Mutational analysis of a nanobody designed against a Rhizobium PTS EIIA protein

The target was a PTS EIIA type-2 domain-containing protein from an unclassified Rhizobium, and the sequence used may represent just one domain of it. The site was a surface formed by helices, neighbouring loops and part of a strand, where nonpolar side chains lay among arginines and exposed backbone groups.

Target sequence: MLLSDCLPLENVVVNLSASSKRELIGKLTDVAARKTGADAAAILKAITTREELGSTGVGNGVAMPHAAVAGLDASFCMFVRLPKPVEFEAVDDVPVDLVVLVLTPAISQGQNLNVLSCAARRLRDCNVLSAVRTARSAEEVFLVLTNEQVS

The binder was a nanobody (VHH) of 126 residues.

Starting sequence: DVQLVESGGGLVQAGGSLRLSCAASGFTVDDYDMYWGRQAPGKGREWVSGINPLFGTTAYASSVKGRFTISRDNAKNTLYLQMNNLKPEDTALYYCVKAEEILLFARNLDKAPVYWGQGTQVTVSS

In silico complex, binder last:
């Protein structure tokens, strides 16, 4: 599976800002609800419940919040670049400026591993992180993220 | 079945070093968040160190940072904790801990869905 198989251009967001982890999660929820048609309260509860088990701030300014959501019809993947990093209780204490949100139907929880693994393969590369952070548009971010060789 | 077998504990003088090993079976160490936890006499369990499978990011409790190093050997399916400049307050039962899911980077291991080994005793004499 390639990241291009699960991340469409319209789900790349470069103009979302937040001043706290709570505000960030709320805004991610609102955008995801609009794009999926799923219930915002269900999305918020699912993300918040997962995050309480342990921060999904996985290091190098990257967070990968993910949850199974009741009422979601298909898997959803969204990439967000923040103009200002947000404190996210990340493993390395680095504030987060890049977010991959992954939501799956409650009945299909196993598919999270494939999408998360695809995103992680791109985002562990420091050259990809640098290119994404300096890109001038969502389209340029999308091209950087999805310009990958099958391994 | 998941099994975590810790070894390498023992008695050591302050300032000394030990390397703990955790031989894992029933899963691949490189696929999960792995941790070291410890329990000192009369205290609760404490998170010591963690390593993330997808980014290879390591993290340490402030009390051990700069002295302890977590690592793994995927060929041997084994997690390690190198402990240098040991202090009497490092005396504890040390546990290998496996997350039940990928990207669960927990700091409160008692509440997170994790699997604990049996532990290996480290005793640091002054």
């Amino acid at each position: 599976m390639l990241l291009s198989d699960c991340l469409p251009l319209e789900n790349v967001v470069v103009n979302l800002s937040a001043s706290s982890k709570r505000e960030l999660i709320g805004k991610l929820t609102d955008v995801a609800a609009r794009k999926t048609g799923a219930d915002a309260a269900a999305i918020l509860k699912a993300i918040t419940t997962r995050e309480e088990l342990g921060s999904t701030g996985v290091g190098n300014g990257v967070a990968m919040p993910h949850a199974a959501v009741a009422g979601l019809d298909a898997s959803f993947c969204m990439f967000v670049r923040l103009p200002k990093p947000v404190e996210f209780e990340a493993v390395d204490d680095v504030p987060v400026d890049l977010v991959v949100l992954v939501l799956t139907p409650a009945i299909s929880q196993g598919q999270n591993l494939n999408v998360l693994s695809c995103a992680a393969r791109r985002l562990r590369d420091c050259n990809v992180l640098s290119a994404v952070r300096t890109a001038r548009s969502a389209e340029e971010v999308f091209l950087v993220l999805t310009n990958e060789q099958v391994s | 079945d998941v099994q975590l077998v810790e070894s390498g504990g023992g008695l050591v003088q302050a300032g000394g070093s030990l390397r703990l090993s955790c031989a894992a079976s029933g899963f691949t160490v490189d696929d999960y968040d792995m941790y070291w936890g410890r329990q000192a006499p009369g205290k609760g369990r404490e998170w010591v160190s963690g390593i993330n499978p997808l980014f290879g990011t390591t993290a340490y409790a402030s009390s051990v940072k700069g002295r302890f190093t977590i690592s793994r050997d995927n060929a041997k399916n084994t997690l390690y904790l190198q402990m240098n400049n040991l202090k009497p307050e490092d005396t504890a039962l040390y546990y290998c801990v496996k997350a039940e899911e990928i990207l669960l980077f927990a700091r409160n291991l008692d509440k997170a869905p994790v699997y604990w080994g049996q532990g290996t005793q480290v005793t640091v004499s002054s």

Residues are numbered sequentially along each chain, not by an antibody scheme. In the starting model, the binder's CDR2 loop lay against target V58, V62, V91, A120, L123 and R124, while CDR3 reached target R50, L53, M64, V91, L113 and L116. All structures and effects on binding were computed, and none was measured. Each variant was made from, and compared with, the best design so far, called the parent sequence. Mutations always refer to the binder.

1. The F55Q mutation replaced a CDR2 phenylalanine that rested on target V58, V62, L123 and R124. The modelled interface was less stable, and the starting sequence remained the parent. No reliable binding pose emerged, so the contacts of the glutamine could not be assigned. A polar amide was probably a poor substitute for an aromatic ring among three aliphatic side chains.

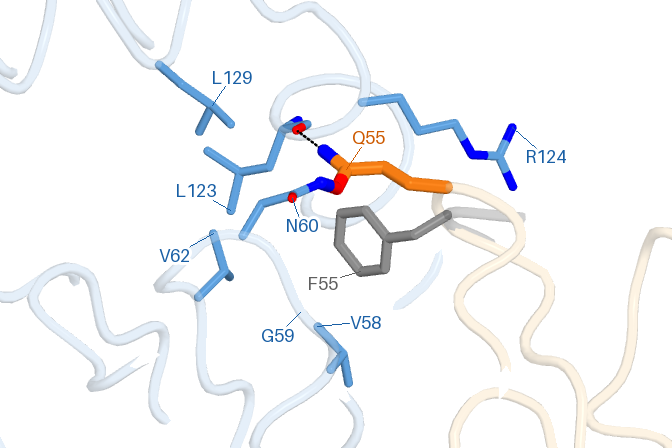
F55Q is shown with target V58, V62, L123 and R124, the old side chain in gray, the new one in orange and the target's residues in blue. In every panel, a dashed line is a polar contact in that particular model; the text counts only contacts that most of the models share.

2. L54N altered the neighbouring leucine, which lay against target A120 and formed a hydrogen bond from its backbone to target R124. Predicted binding was essentially preserved, and the parent sequence was kept. The asparagine retained both contacts. Elsewhere, binder N108 gained a main-chain hydrogen bond with target L53, while binder L104 lost its packing on that residue. A backbone bond requires no particular side chain, which may explain why a polar residue of similar size was tolerated.

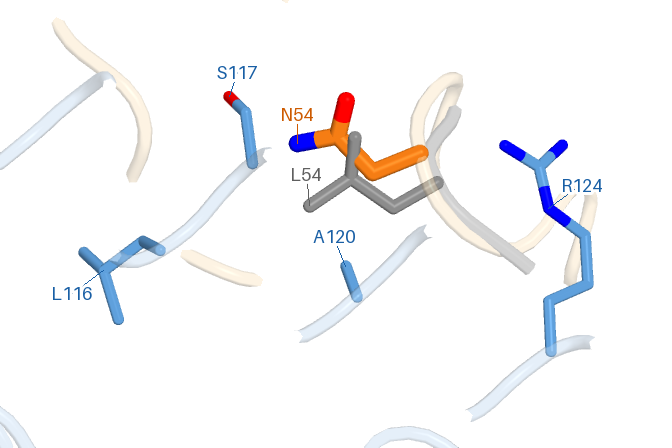
L54N is shown with target L116, S117, A120 and R124.

3. G56R + L103Q changed both loops. In CDR2, G56 had no consistent contact, whereas in CDR3, L103 packed against target M64 and L116 and bonded through its backbone to target R50. The predicted association was stronger than in the parent sequence, and both mutations were carried forward. Q103 kept the backbone bond but gave up the packing, and R56 lay near the like charge of target R124. Binder L54 shifted from target A120 to L116 and S117. Binder L104 gained a backbone bond to target R50 and left target L53, and binder T57 lost contact with target V91. The benefit may have come from this resettling of the loops, but it could not be assigned to either mutation alone.

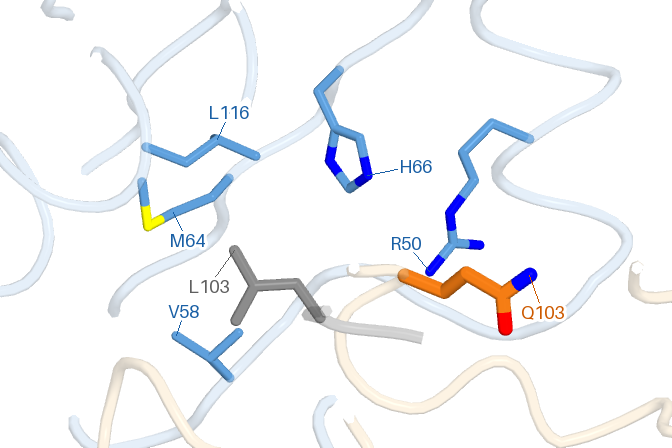
L103Q is shown with target R50, V58, M64, H66 and L116.

4. L54F placed an aromatic ring where the leucine now touched target L116 and S117, with its backbone still bonded to target R124. Binding was expected to decrease relative to the parent sequence, and the leucine was retained. F54 kept the backbone bond and lay on target S117 and A120, while binder I102 picked up target L116. Binder R107, however, lost a hydrogen bond to the backbone of target E89. Since asparagine had been tolerated here, the likely difficulty was the bulk of the ring against the helix.

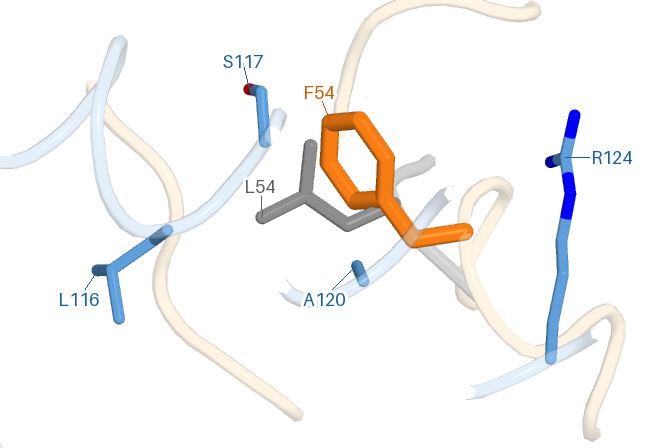
L54F is shown with target L116, S117, A120 and R124.

5. N52D introduced a negative charge at a CDR2 residue that only grazed target V58. According to the prediction, the variant might well bind much as before, and it was not adopted. D52 made no persistent contact with the target. The position probably lay too far toward the margin for the exchange of an amide for a carboxylate to matter.

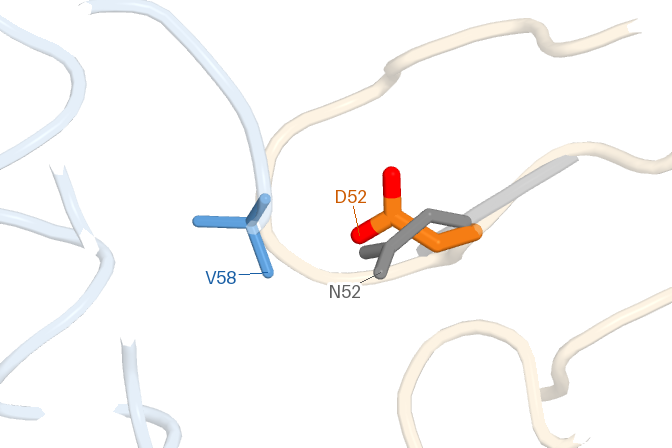
N52D is shown with target V58.

6. T57N replaced a CDR2 threonine that, in the current parent, made only glancing contact with target V58. The binder was predicted to hold the target far more firmly, and this variant became the parent sequence. N57 formed a hydrogen bond to the backbone of target V58, a type of contact that the threonine had made in the starting model. Binder N108 also gained a bond to the backbone of target E52. The amide of asparagine reaches farther than the hydroxyl of threonine, and plausibly met the target's main chain with better geometry.

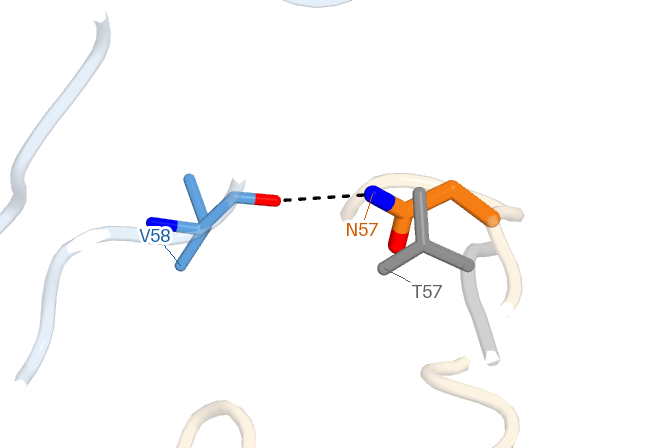
T57N is shown with target V58.

7. K111R exchanged one basic residue for another in CDR3, where the lysine brushed target E52 and L53. The computed interface was about as stable as before, and the lysine stayed. R111 formed a salt bridge with target E52, yet this brought no clear benefit. Ion pairs at the edge of an interface often contribute little, because both partners must give up water and mobility, and that may have applied here.

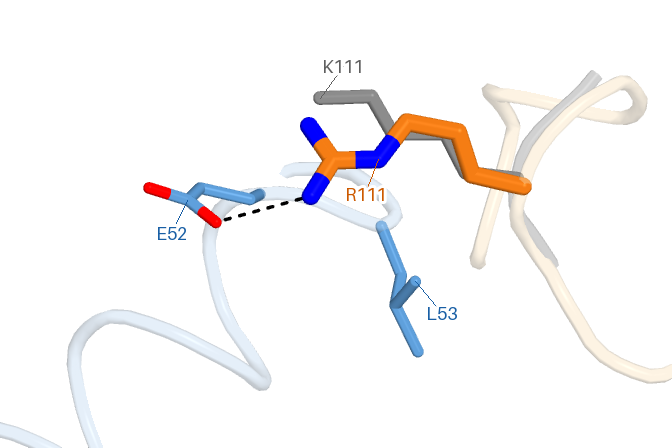
K111R is shown with target E52 and L53.

8. F105G removed a CDR3 side chain that packed against target V58 and V91. Predicted binding was severely impaired, and the mutation was discarded. G105 made only marginal contact with target R50, G54 and S55. The losses also spread: binder R56 no longer packed on target R124, binder R107 left target V91, and binder N108 lost its bond to target E52. The ring probably both covered the two valines and braced the loop, which a flexible glycine could not do.

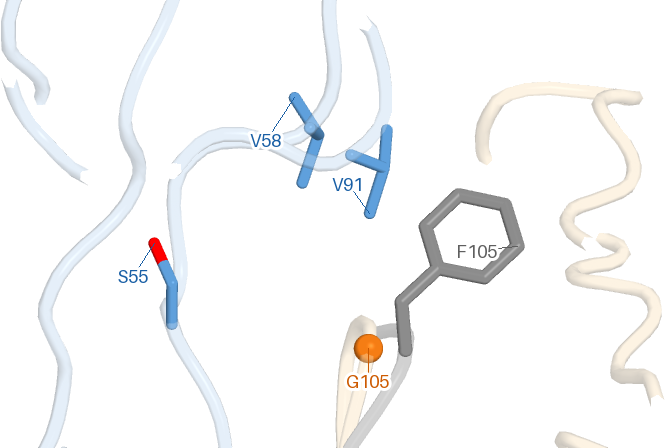
F105G is shown with target S55, V58 and V91.

9. F105L put an aliphatic side chain in place of the same ring on target V58 and V91. The modelled association was weaker than in the parent sequence, which was again kept. L105 scarcely reached target V91. Although binder A112 gained contact with target L53, binder R107 again lost its packing on target V91, and binder N108 its bond to target E52. The order of phenylalanine, then leucine, then glycine suggested that this position needed a large nonpolar surface, which leucine supplied only in part.

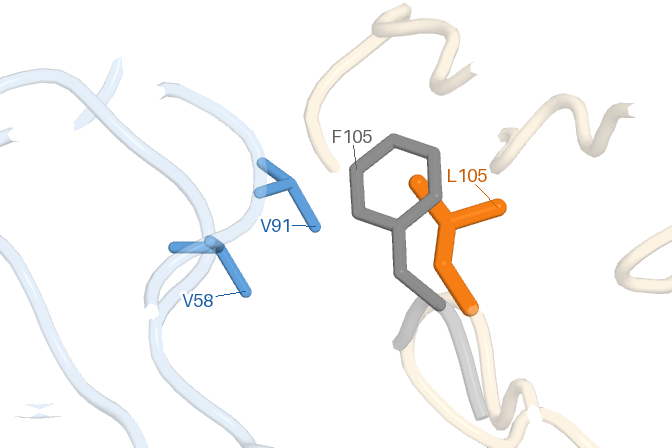
F105L is shown with target V58 and V91.

10. P53V replaced a CDR2 proline that had no stable contact with the target. Binding was expected to increase relative to the parent sequence, and the mutation was carried forward. V53 likewise made no lasting contact, so the contacts did not explain the gain. One possibility was that removing the proline's backbone constraint let the adjacent binder residues L54 and F55 sit more comfortably.

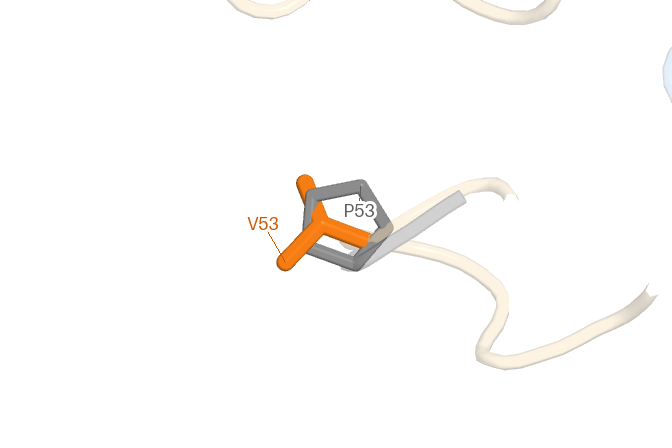
P53V is shown with no target residue close enough to be drawn.

11. L54Y + A106W enlarged one residue in each loop. L54 lay on target L116 and S117 and bonded through its backbone to target R124, while A106 packed against target L53. The prediction was that the variant would bind much less avidly, and neither mutation was kept. Y54 retained the backbone bond and touched target L113, S117 and A120. W106 remained on target L53, and binder L104 gained target M64. However, binder Q103 lost its backbone bond to target R50, and binder R107 and N108 both lost their main-chain bonds with target L53. The added bulk probably displaced CDR3, although the share of each mutation was unknown.

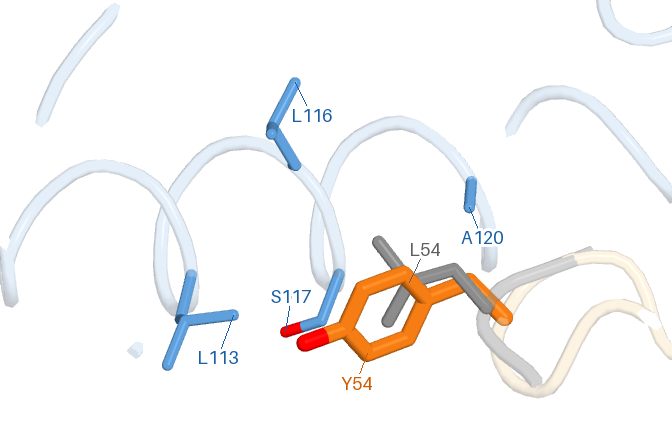
L54Y is shown with target L113, L116, S117 and A120.

12. K111R was made again, now in a parent containing V53, where the lysine still only skimmed target E52 and L53. In the model the binder held the target less firmly, and the mutation was not adopted. The salt bridge to target E52 formed as before, and the contacts did not account for the different result. The same mutation could thus behave differently in closely related backgrounds, and in neither did the ion pair bring a predicted advantage.

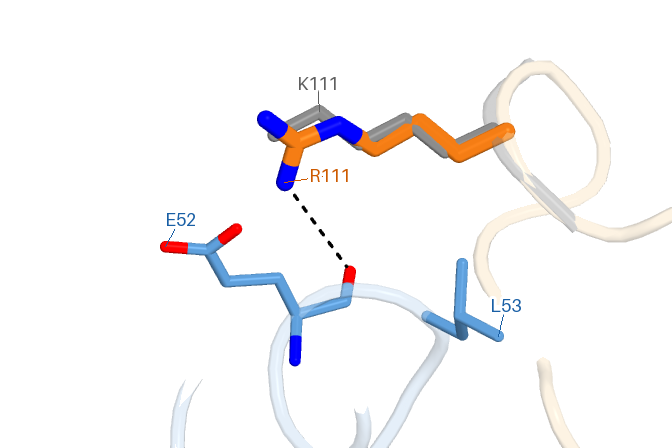
K111R is shown with target E52 and L53 in the binder carrying V53.

13. Q103L restored the original leucine at a position whose glutamine bonded through its backbone to target R50. The computed interface was about as stable as before, so Q103 remained in the parent sequence. L103 kept the backbone bond, and binder L104 gained contact with target M64. The position appeared to act mainly through its main chain. This hinted that G56R had mattered more in variant 3, although the background had changed since then.

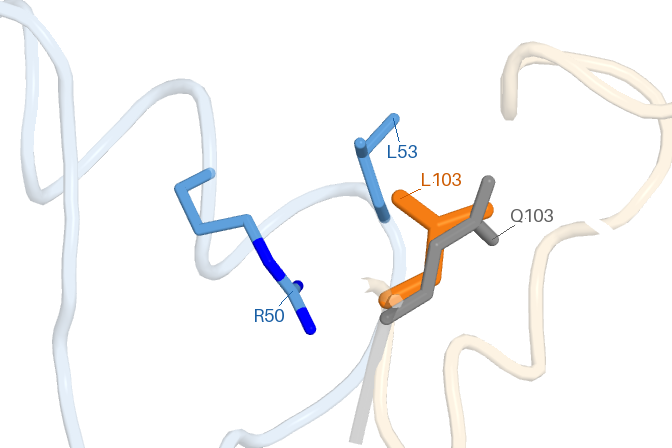
Q103L is shown with target R50 and L53.

14. K111S shortened and neutralized the lysine that lay lightly against target E52 and L53. Predicted binding was greatly impaired, and the lysine was retained. S111 kept only a faint contact with target L53, a change too small to explain so large an effect. The lysine may have provided a general attraction to target E52 or helped to shape CDR3. Charge alone could not be the whole explanation, since arginine had also fallen short in this parent.

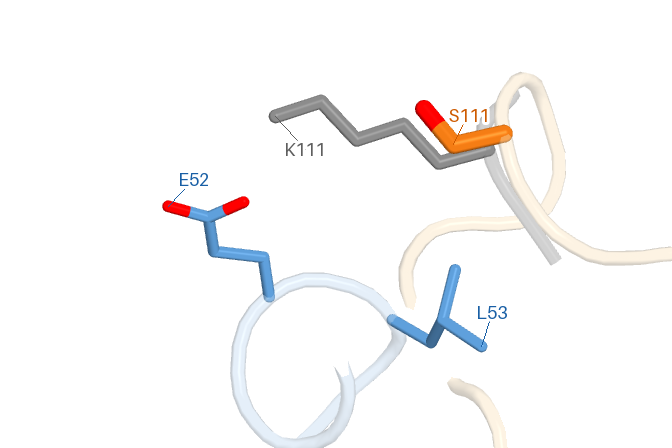
K111S is shown with target E52 and L53.

15. F55I + L104Y altered two nonpolar residues. F55 by now contacted target V58, V62, M64, A120, L123 and R124, and L104 lay against target V58 and H66. The predicted association was far weaker than in the parent sequence, and both mutations were discarded. The model could not place the binder with confidence, so no new contacts could be described. Isoleucine may have underfilled the space left by the ring, tyrosine may have crowded its surroundings, or both.

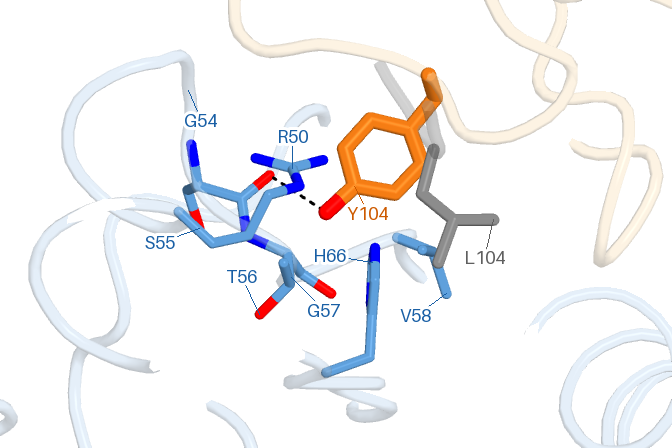
L104Y is shown with target R50, G54, S55, V58 and H66.

16. I102M + L104E changed two CDR3 residues, I102 on target L113 and L104 on target V58 and H66. Binding was expected to fall sharply, and the parent sequence stood. M102 still packed on target L113, but E104 made only slight contact with target R50 and H66. Hydrogen bonds were lost from binder Q103 to target R50, from binder R107 to target E89, and from binder N108 to target E52. A carboxylate in a nonpolar position seemed the likelier cause, but the mutations were not tested separately.

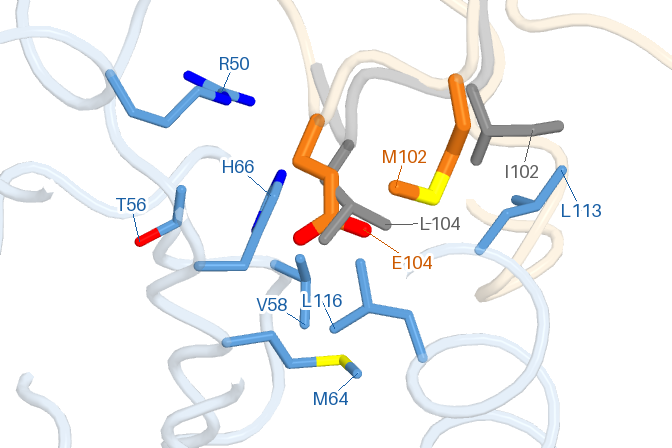
I102M + L104E is shown with target R50, V58, H66 and L113.

17. R107M replaced a CDR3 arginine that formed a main-chain bond with target L53, packed on target V91 and donated a hydrogen bond to the backbone of target E89. The variant was predicted to bind much less avidly, and the arginine was kept. M107 preserved the first two contacts, and binder L104 gained target M64, but the bond to target E89 disappeared. Methionine can mimic the aliphatic stem of arginine but not its charged, hydrogen-bonding tip, which was therefore probably the important feature.

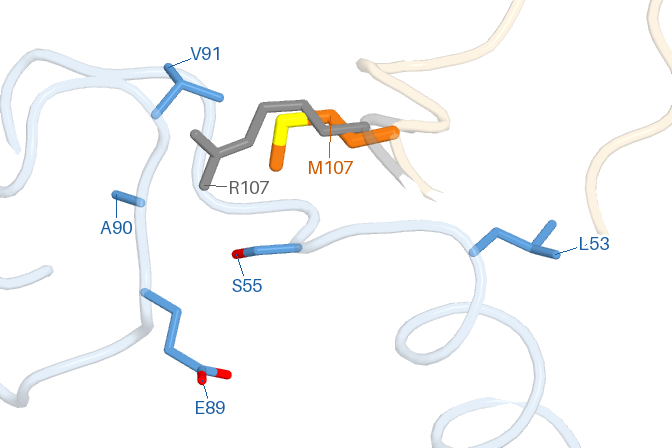
R107M is shown with target L53, E89 and V91.

18. R56D reversed the charge of a CDR2 arginine that packed against target R124, close to its like charge. The modelled binder held the target less firmly, and R56 was retained. D56 hardly touched target R124 and formed no salt bridge. Arginines can stack against one another despite their charge, and the short aspartate probably lost that packing without reaching far enough to replace it.

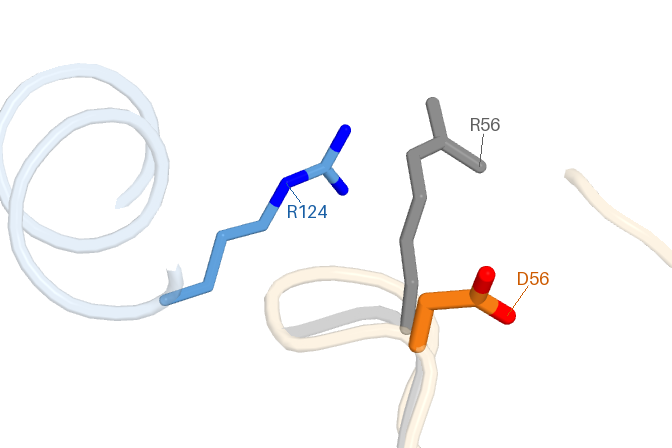
R56D is shown with target R124.

The best design overall was variant 10, which carried P53V + G56R + T57N + L103Q. Its predicted binding was far better than that of the starting design, and its interface was modelled with confidence.

Final sequence: DVQLVESGGGLVQAGGSLRLSCAASGFTVDDYDMYWGRQAPGKGREWVSGINVLFRNTAYASSVKGRFTISRDNAKNTLYLQMNNLKPEDTALYYCVKAEEIQLFARNLDKAPVYWGQGTQVTVSS

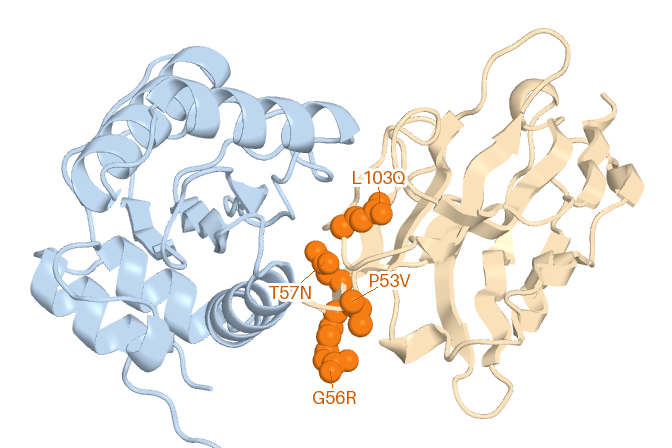
The whole final complex is shown with the target in pale blue, the binder in pale orange and the side chains that differ from the start as orange spheres.

For this target, the predictions favored two aromatic anchors: binder F55 in the patch around target V58, V62, M64 and L123, and binder F105 against target V91. They also favored side chains that bonded to the target's main chain, namely asparagine at binder position 57 for target V58 and arginine at 107 for target E89. Backbone bonds from binder 103 to target R50, and from binder 107 and 108 to target L53, accompanied these contacts. Around this core, the preferred binder residues were valine over proline at 53, leucine or asparagine at 54, arginine over aspartate at 56, and lysine at 111, while 52 and 103 tolerated the alternatives tried. Leucine at 104 and alanine at 106 seemed prudent to keep, although they were changed only in double mutants. The predictions argued against shrinking the anchors, adding aromatic bulk at binder position 54, removing the polar tip of binder R107, or choosing a residue merely because its charge complemented one on the target.